Student: The target is a muconolactone isomerase domain-containing protein from Anaerolineae, possibly just one domain of it: MKFLASNQMKQAPTAEVMALFPAEQARVAELMAQGVLEKLYVAADYSKAWLVFQAESEEIARQAVESLPLHKFLQVELTPLAEMN

The starting binder is a nanobody: QVQLVESGGGLVQAGGSLRLSCAASGSISSSNNMGWYRQAPGKERELVAAIFSDGRTDYADSVKGRFTISRDNAKNTVYLQMNSLKPEDTAVYYCNFLLGGGGVFSVYLGGYWGKGTPVTVSS

This is the structural model for those sequences.
């Protein structure tokens, strides 16, 4: 099943957030290599991001979302997607 | 499209100073937040200094009092003044920009790292 994670920032960026950039990129690369993270989309103004996860259940998708280092600074909505082409 | 060019690195004796520059090609708003990062061999890339669009700065504990980040928005350039250098400051130094206000999601685009500028501090 596919799940859409819709992300936006809870607060203004801080040094703590910027310090996580390398770790976030590494975890994204890891999830993509595993086929768990399928695609990312970023708004043209960089205010939002959408991540498409492949998981057997919403709980598994949520665990993957929560494994991203930036997660604790983001407001995330997880939406199941129909399996269309 | 934005490209970053880091410069000013080199070989320096412990106790010495270097000034790093990060020049951006293309249009960059003064509202961008900026960071200097470094990566020593076999280590993870770490944030060293940040300057925010509102002018706030922050530093890693290991460099506080020795390093100063600054920016010249007219030149689309950010600087890192590194004083009292130690051998443990040896690394490749990279700059990075957060595009747009609150644009943390630029992290997912993968494209705003330069090639870096190497700094070697000999004892």
């Amino acid at each position: 099943m596919k799940f859409l994670a819709s992300n936006q920032m809870k607060q203004a960026p801080t040094a703590e957030v910027m310090a996580l950039f390398p770790a976030e990129q590494a975890r994204v690369a890891e999830l993509m290599a595993q086929g768990v993270l399928e695609k990312l989309y970023v708004a043209a103004d960089y205010s939002k991001a959408w991540l498409v996860f492949q998981a057997e259940s919403e709980e598994i998708a949520r665990q993957a979302v929560e494994s991203l280092p930036l997660h604790k600074f983001l407001q995330v909505e997880l939406t199941p997607l129909a399996e269309m082409n | 499209q934005v490209q970053l060019v880091e410069s000013g690195g080199g070989l320096v004796q412990a106790g010495g100073s270097l000034r790093l520059s990060c020049a951006a090609s293309g249009s960059i708003s003064s509202s961008n937040n900026m960071g200097w990062y470094r990566q020593a061999p076999g280590k993870e890339r770490e944030l060293v200094a940040a300057i925010f669009s509102d002018g706030r700065t922050d530093y890693a504990d290991s460099v506080k009092g020795r390093f100063t980040i600054s920016r010249d928005n007219a030149k689309n350039t950010v600087y890192l003044q590194m004083n009292s250098l130690k051998p443990e400051d040896t690394a490749v130094y990279y700059c990075n920009f957060l595009l747009g206000g609150g644009g943390v999601f630029s992290v997912y685009l993968g494209g705003y790292w330069g090639k870096g500028t190497p700094v070697t501090v000999s004892s």

Where do they meet?

Tutor: The binder's framework and CDR2 cover a helical stretch of the target around A15, M18 and P22. CDR3 reaches across the target's F21, E24 and Q25 to strand residues such as N7 and V42, and to Y46 in a loop. Numbering is sequential along each chain, not an antibody scheme. All structures and binding effects here are predicted by computer, not measured.

Student: What does the first trial, V104L in CDR3, do?

Tutor: The modelled interaction stays about the same. Leucine keeps valine's contacts with the target's M9 and F21 and also reaches L70, but the extra hydrophobic contact brings no clear gain.

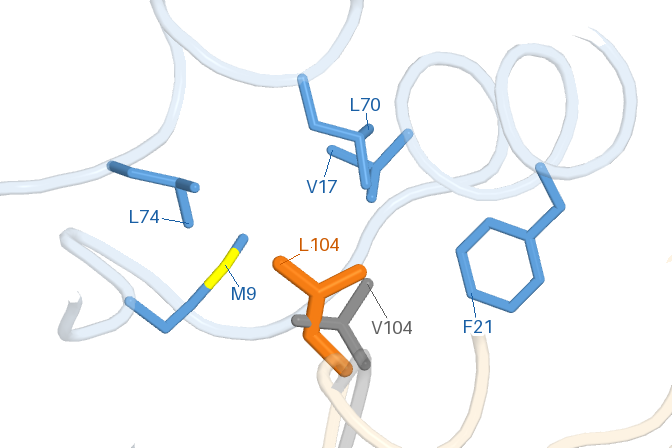
V104L beside target M9, F21 and L70, with the old side chain gray, the new one orange and target residues blue. Here and below, any dashes link polar atoms that lie close in one sampled model; a bond that most other predictions lack is treated as absent in the text.

Student: And L99F/V104S, both in CDR3?

Tutor: There is no real change in the modelled interaction. Phenylalanine loses leucine's contact with target Y46, and the small serine keeps M9 but loses F21. The binder's F105 gains contact with target M9 and a backbone hydrogen bond to Y46, which may compensate.

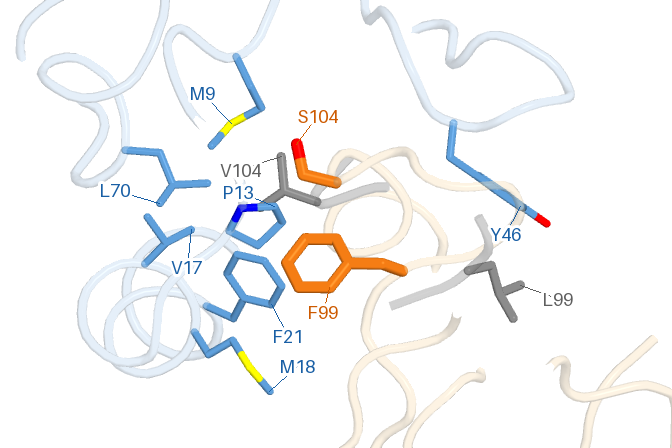
L99F/V104S with target M9, F21 and Y46.

Student: What about V107H, further along that loop?

Tutor: The modelled interaction holds steady. Histidine gives up target E24 but still lies against F21 and Q25. The hydrogen bond to Q25 survives, since it comes from the binder's backbone.

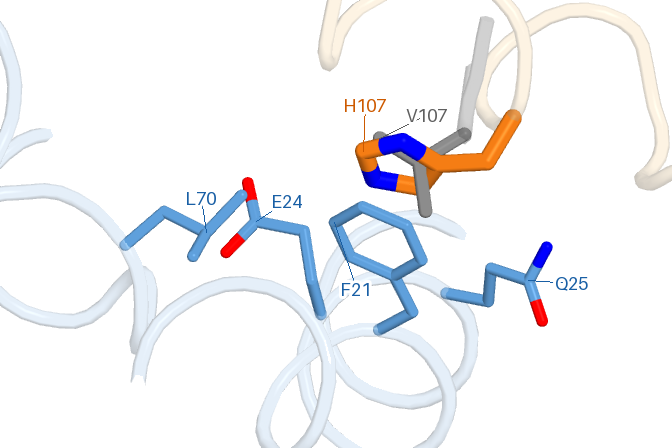
V107H with target F21, E24 and Q25.

Student: What happens with Y108R next door?

Tutor: It leaves the modelled interaction much as it was. Tyrosine hydrogen-bonds to target E24 and rests against V28, L40, V42 and A49. Arginine keeps V28, forms a salt bridge with E24 and hydrogen-bonds to N7, so polar gains plausibly offset lost hydrophobic contact.

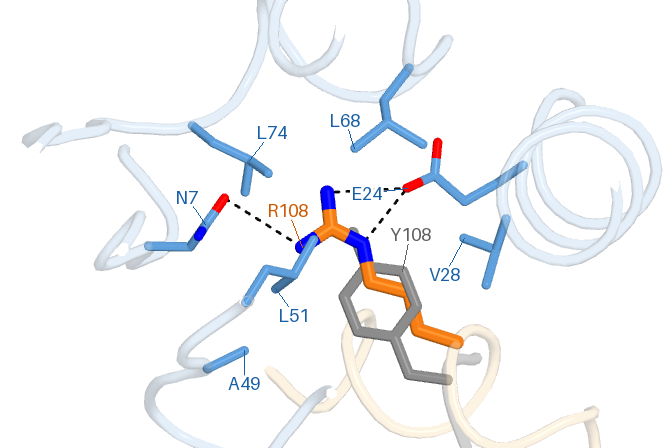
Y108R with target N7, E24, V28 and A49.

Student: And N96K/L99F, early in CDR3?

Tutor: The modelled interaction is essentially unchanged. Position 96 only grazes target F21 with either side chain, and this time phenylalanine at 99 keeps the contact with target Y46.

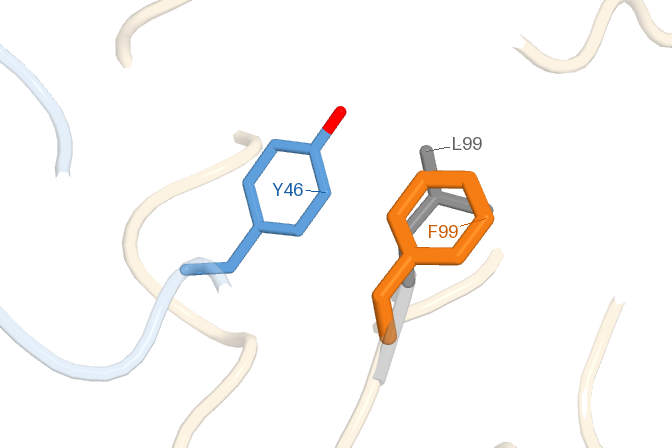
L99F with target Y46.

Student: How does N32R/F105Y, in CDR1 and CDR3, fare?

Tutor: About level in the modelled interaction. Neither residue at 32 holds a contact with the target. Tyrosine at 105 sits much as phenylalanine does, among target N7, Q8, S47, K48, A49 and L74. It adds contact with Y46 and hydrogen bonds to the backbone of N7, Q8 and M9, which may only repay the cost of taking a hydroxyl out of water.

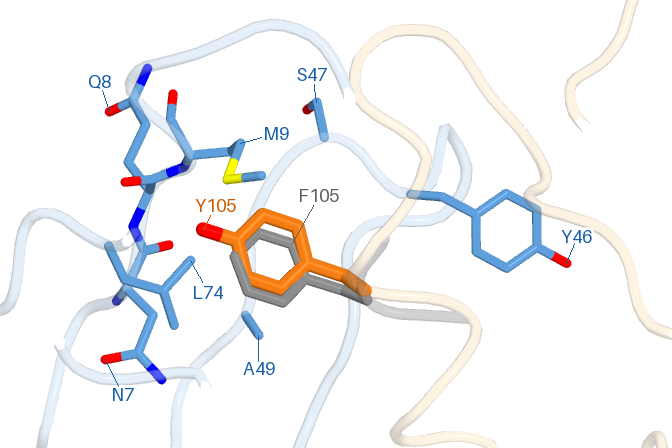
F105Y with target N7, Q8, M9 and Y46.

Student: What does V104I do?

Tutor: The modelled interaction hardly moves. Isoleucine keeps target M9 and trades F21 for P13, V17, L70 and L74. With leucine and serine also tolerated, this position seems undemanding.

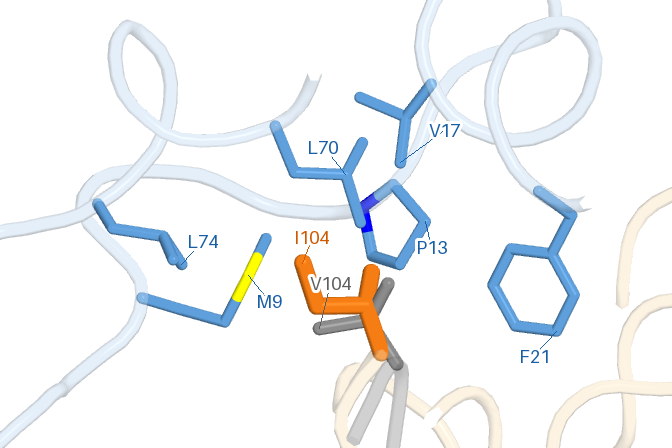
V104I with target M9, P13, V17, F21, L70 and L74.

Student: And L99F/F105G?

Tutor: The modelled interaction again stays level. Position 99 still touches target Y46, while glycine gives up all the ring's contacts at 105. The loop appears to adapt: the backbones of binder residues 104 and 105 hydrogen-bond to Y46, and V104 leaves target F21 for K48 and L74.

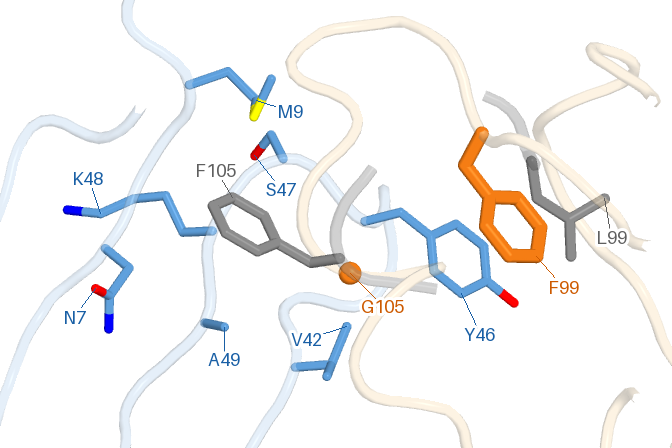
L99F/F105G with target N7, Y46, K48 and A49.

Student: What comes of G101S/V107L, both in CDR3?

Tutor: The modelled interaction gets stronger. Serine brushes target P13, where glycine has no lasting contact. Leucine keeps target F21, E24 and the backbone hydrogen bond to Q25, though it no longer lies against Q25. Serine may steady the loop, or leucine may fit better, but neither can be credited alone. Both carry forward in the best design so far.

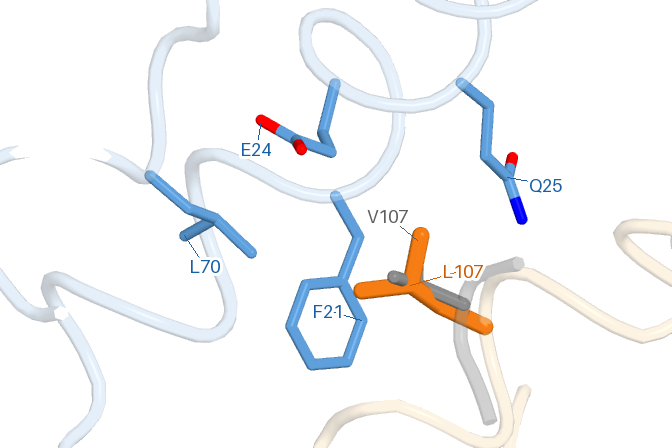
V107L with target F21, E24 and Q25.

Student: On that design, what about L107N/G111T in CDR3?

Tutor: The modelled interaction is about the same. Asparagine trades contact with target E24 for a side-chain hydrogen bond to Q25. Threonine loses glycine's faint touch on Q25, and the binder's Y108 loses target V42.

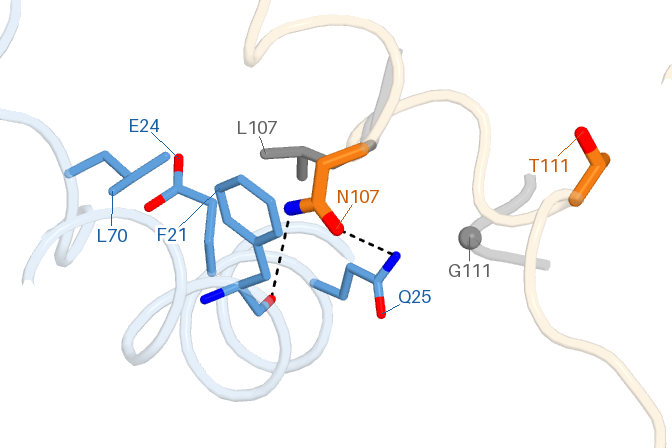
L107N/G111T with target F21, E24 and Q25.

Student: And L99N?

Tutor: It makes little difference to the modelled interaction. Asparagine stays against target Y46 and adds a hydrogen bond to it, so a polar side chain seems to serve here as well as a hydrophobic one.

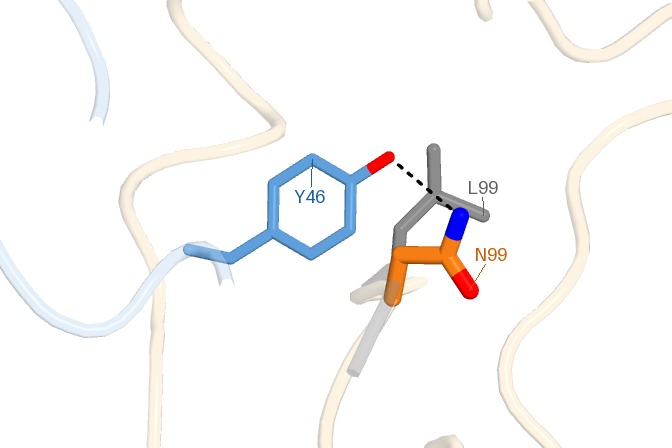
L99N with target Y46.

Student: What does D58I/L109W do, in CDR2 and CDR3?

Tutor: The modelled interaction gets much weaker. Isoleucine touches target A15 just as aspartate does, while tryptophan keeps Y46 but loses V42. The binder's L47 also loses target A15 and M18, and its L98 loses P13. The hold on the helix seems disturbed, though either swap could be responsible.

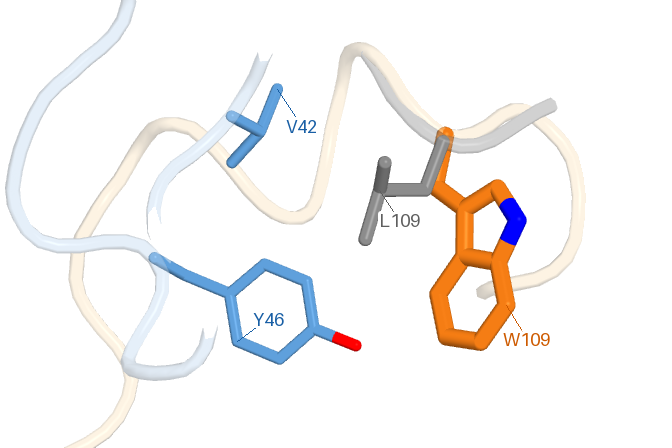
L109W with target V42 and Y46.

Student: How about R56I/L107A, in those same loops?

Tutor: No clear shift appears in the modelled interaction. Position 56 loses only a glancing contact with target P13. Alanine loses E24 but retains F21 and the backbone hydrogen bond to Q25. The binder's V104 moves from target P13 to V17 and L70, and its Y108 gains L51, perhaps making up the difference.

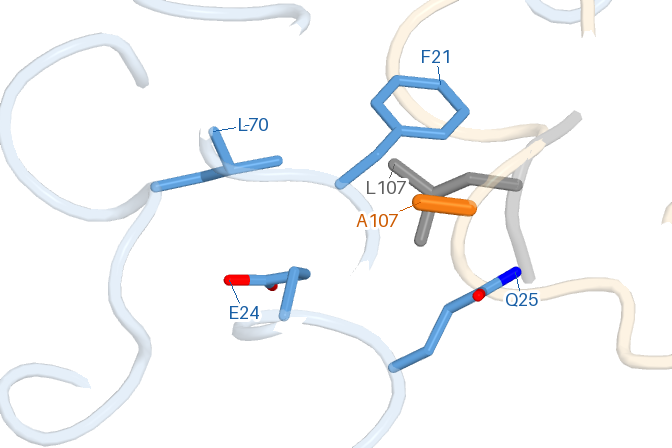
L107A with target F21, E24 and Q25.

Student: And G102W in CDR3?

Tutor: The modelled interaction remains comparable. Glycine scarcely reaches target M9, whereas tryptophan lies across M9, Q11 and A12. There is evidently room for bulk, but covering more surface is no benefit in itself.

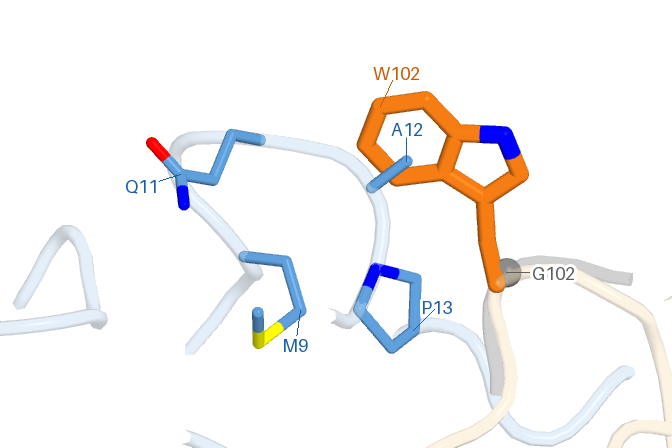
G102W with target M9, Q11 and A12.

Student: What happens with D58I/L107V?

Tutor: This pair makes the modelled interaction much weaker. Position 58 still touches target A15. Valine lies against F21, E24 and Q25, but the backbone hydrogen bond to Q25 is gone. Valine makes that bond in the starting design, and both pairs containing D58I fall sharply, so suspicion rests on D58I. It is never tried alone, and its own contact does not explain the loss.

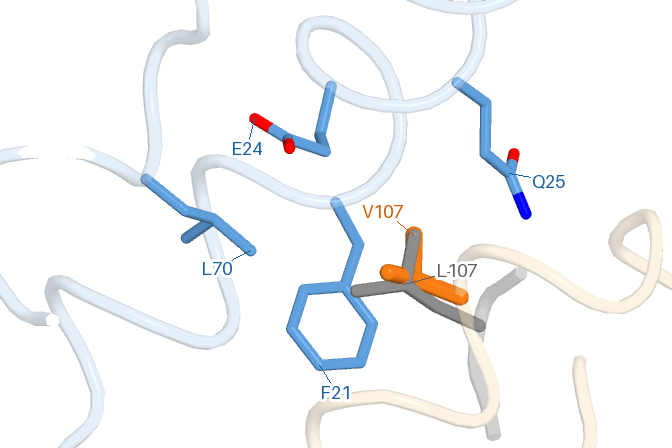
L107V with target F21, E24 and Q25.

Student: And L107W?

Tutor: The modelled interaction is left about where it was. Tryptophan keeps target F21 and reaches V17, M18 and L70, giving up E24 and the hydrogen bond to Q25. The binder's L98 and V104 lose F21 while its W113 gains it, so contact seems mostly redistributed.

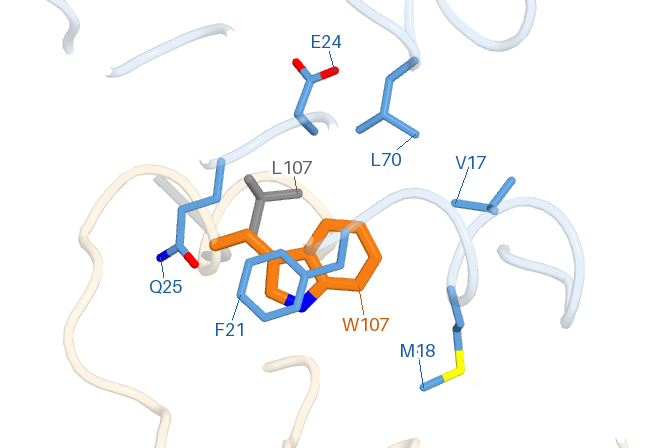
L107W with target V17, M18, F21 and L70.

Student: What does S106R in CDR3 do?

Tutor: The modelled interaction gets much stronger. Both side chains touch target Y46, and the binder's F105 gains a backbone hydrogen bond to Y46 while its V104 loses target P13. Arginine's long chain and flat, charged tip suit an aromatic ring and may settle the loop there. That is an inference, and the same backbone bond appears with L99F/V104S without a gain. S106R joins the best design so far.

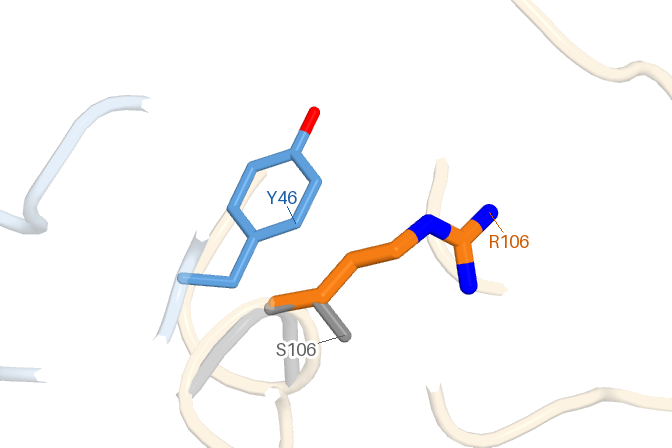
S106R with target Y46.

Student: From there, what about F52Y/Y108L, in CDR2 and CDR3?

Tutor: The modelled interaction becomes far weaker. Tyrosine at 52 hydrogen-bonds to the backbone of target T14 and A15, but the binder shifts position. Leucine at 108 has no stable contact, losing tyrosine's hydrogen bond to target E24 and its hydrophobic neighbours. The binder's F105 also loses its backbone bond to target Y46. Losing the anchor at 108 is a plausible cause, but the new hydroxyl at 52 could also drive the shift.

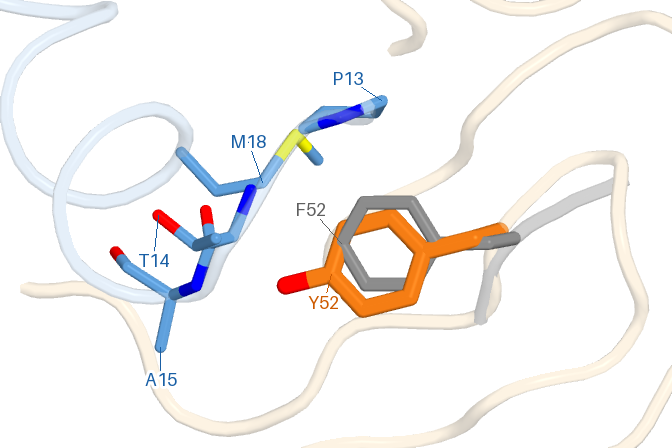
F52Y with target P13, T14, A15 and M18, the old binder laid onto the new pose.

Student: And A50H/G103M, also in CDR2 and CDR3?

Tutor: Much weaker, in the modelled interaction. Histidine touches target A15 as well as M18, while the binder's L47 loses A15 and its F52 loses T14 and M18. That suggests crowding where alanine fits. Methionine rests on target Y46, which glycine only skims, and it might also restrict the loop, so the blame cannot be separated.

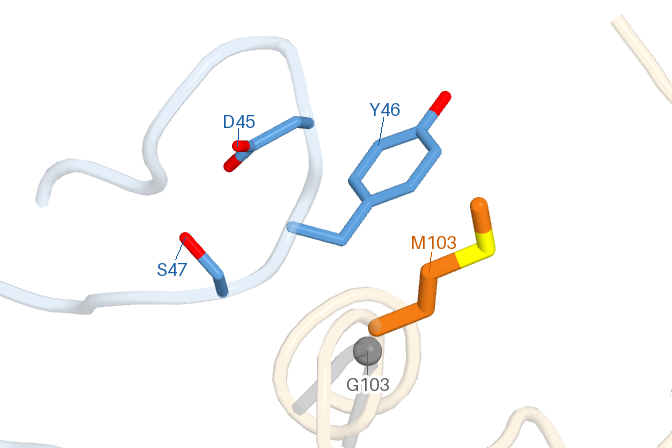
G103M with target D45, Y46 and S47.

Student: Which design is best overall?

Tutor: The one carrying G101S/S106R/V107L. Its modelled interaction is much stronger than the starting design's, and its interface is predicted with confidence.

Its sequence is: QVQLVESGGGLVQAGGSLRLSCAASGSISSSNNMGWYRQAPGKERELVAAIFSDGRTDYADSVKGRFTISRDNAKNTVYLQMNSLKPEDTAVYYCNFLLGSGGVFRLYLGGYWGKGTPVTVSS

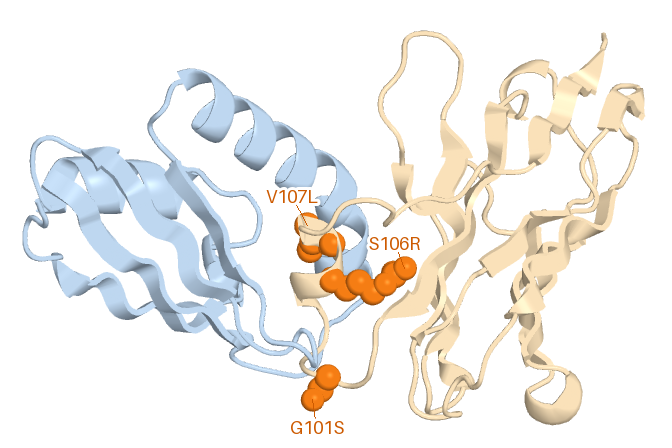
The whole final complex, target pale blue and binder pale orange, with side chains that differ from the start as orange spheres.

Student: So what does this target want from a binder?

Tutor: The predictions favor a close, largely hydrophobic fit over the target's A15, M18 and P22, supplied by the binder's Y37, R45, L47, A50 and F52, with D58 retained.

In CDR3 they favor arginine at 106 against target Y46, the clearest single gain, and serine at 101 together with leucine at 107. Position 108 appears to need a long side chain that can bond to target E24, as tyrosine and arginine do. The binder's F105 and L109 cover the target around V42 and Y46, although the ring at 105 is replaceable, and its W113 hydrogen-bonds to target Q25. Positions 99, 104 and 107 accept varied side chains, and extra contacts there or at 102 do not by themselves improve predicted binding.

The swaps to avoid are D58I, with either partner tried, and the pairs F52Y/Y108L and A50H/G103M. Every large predicted loss includes a swap at binder position 50, 52 or 58, so that CDR2 surface is best left intact, even though none of those swaps is isolated.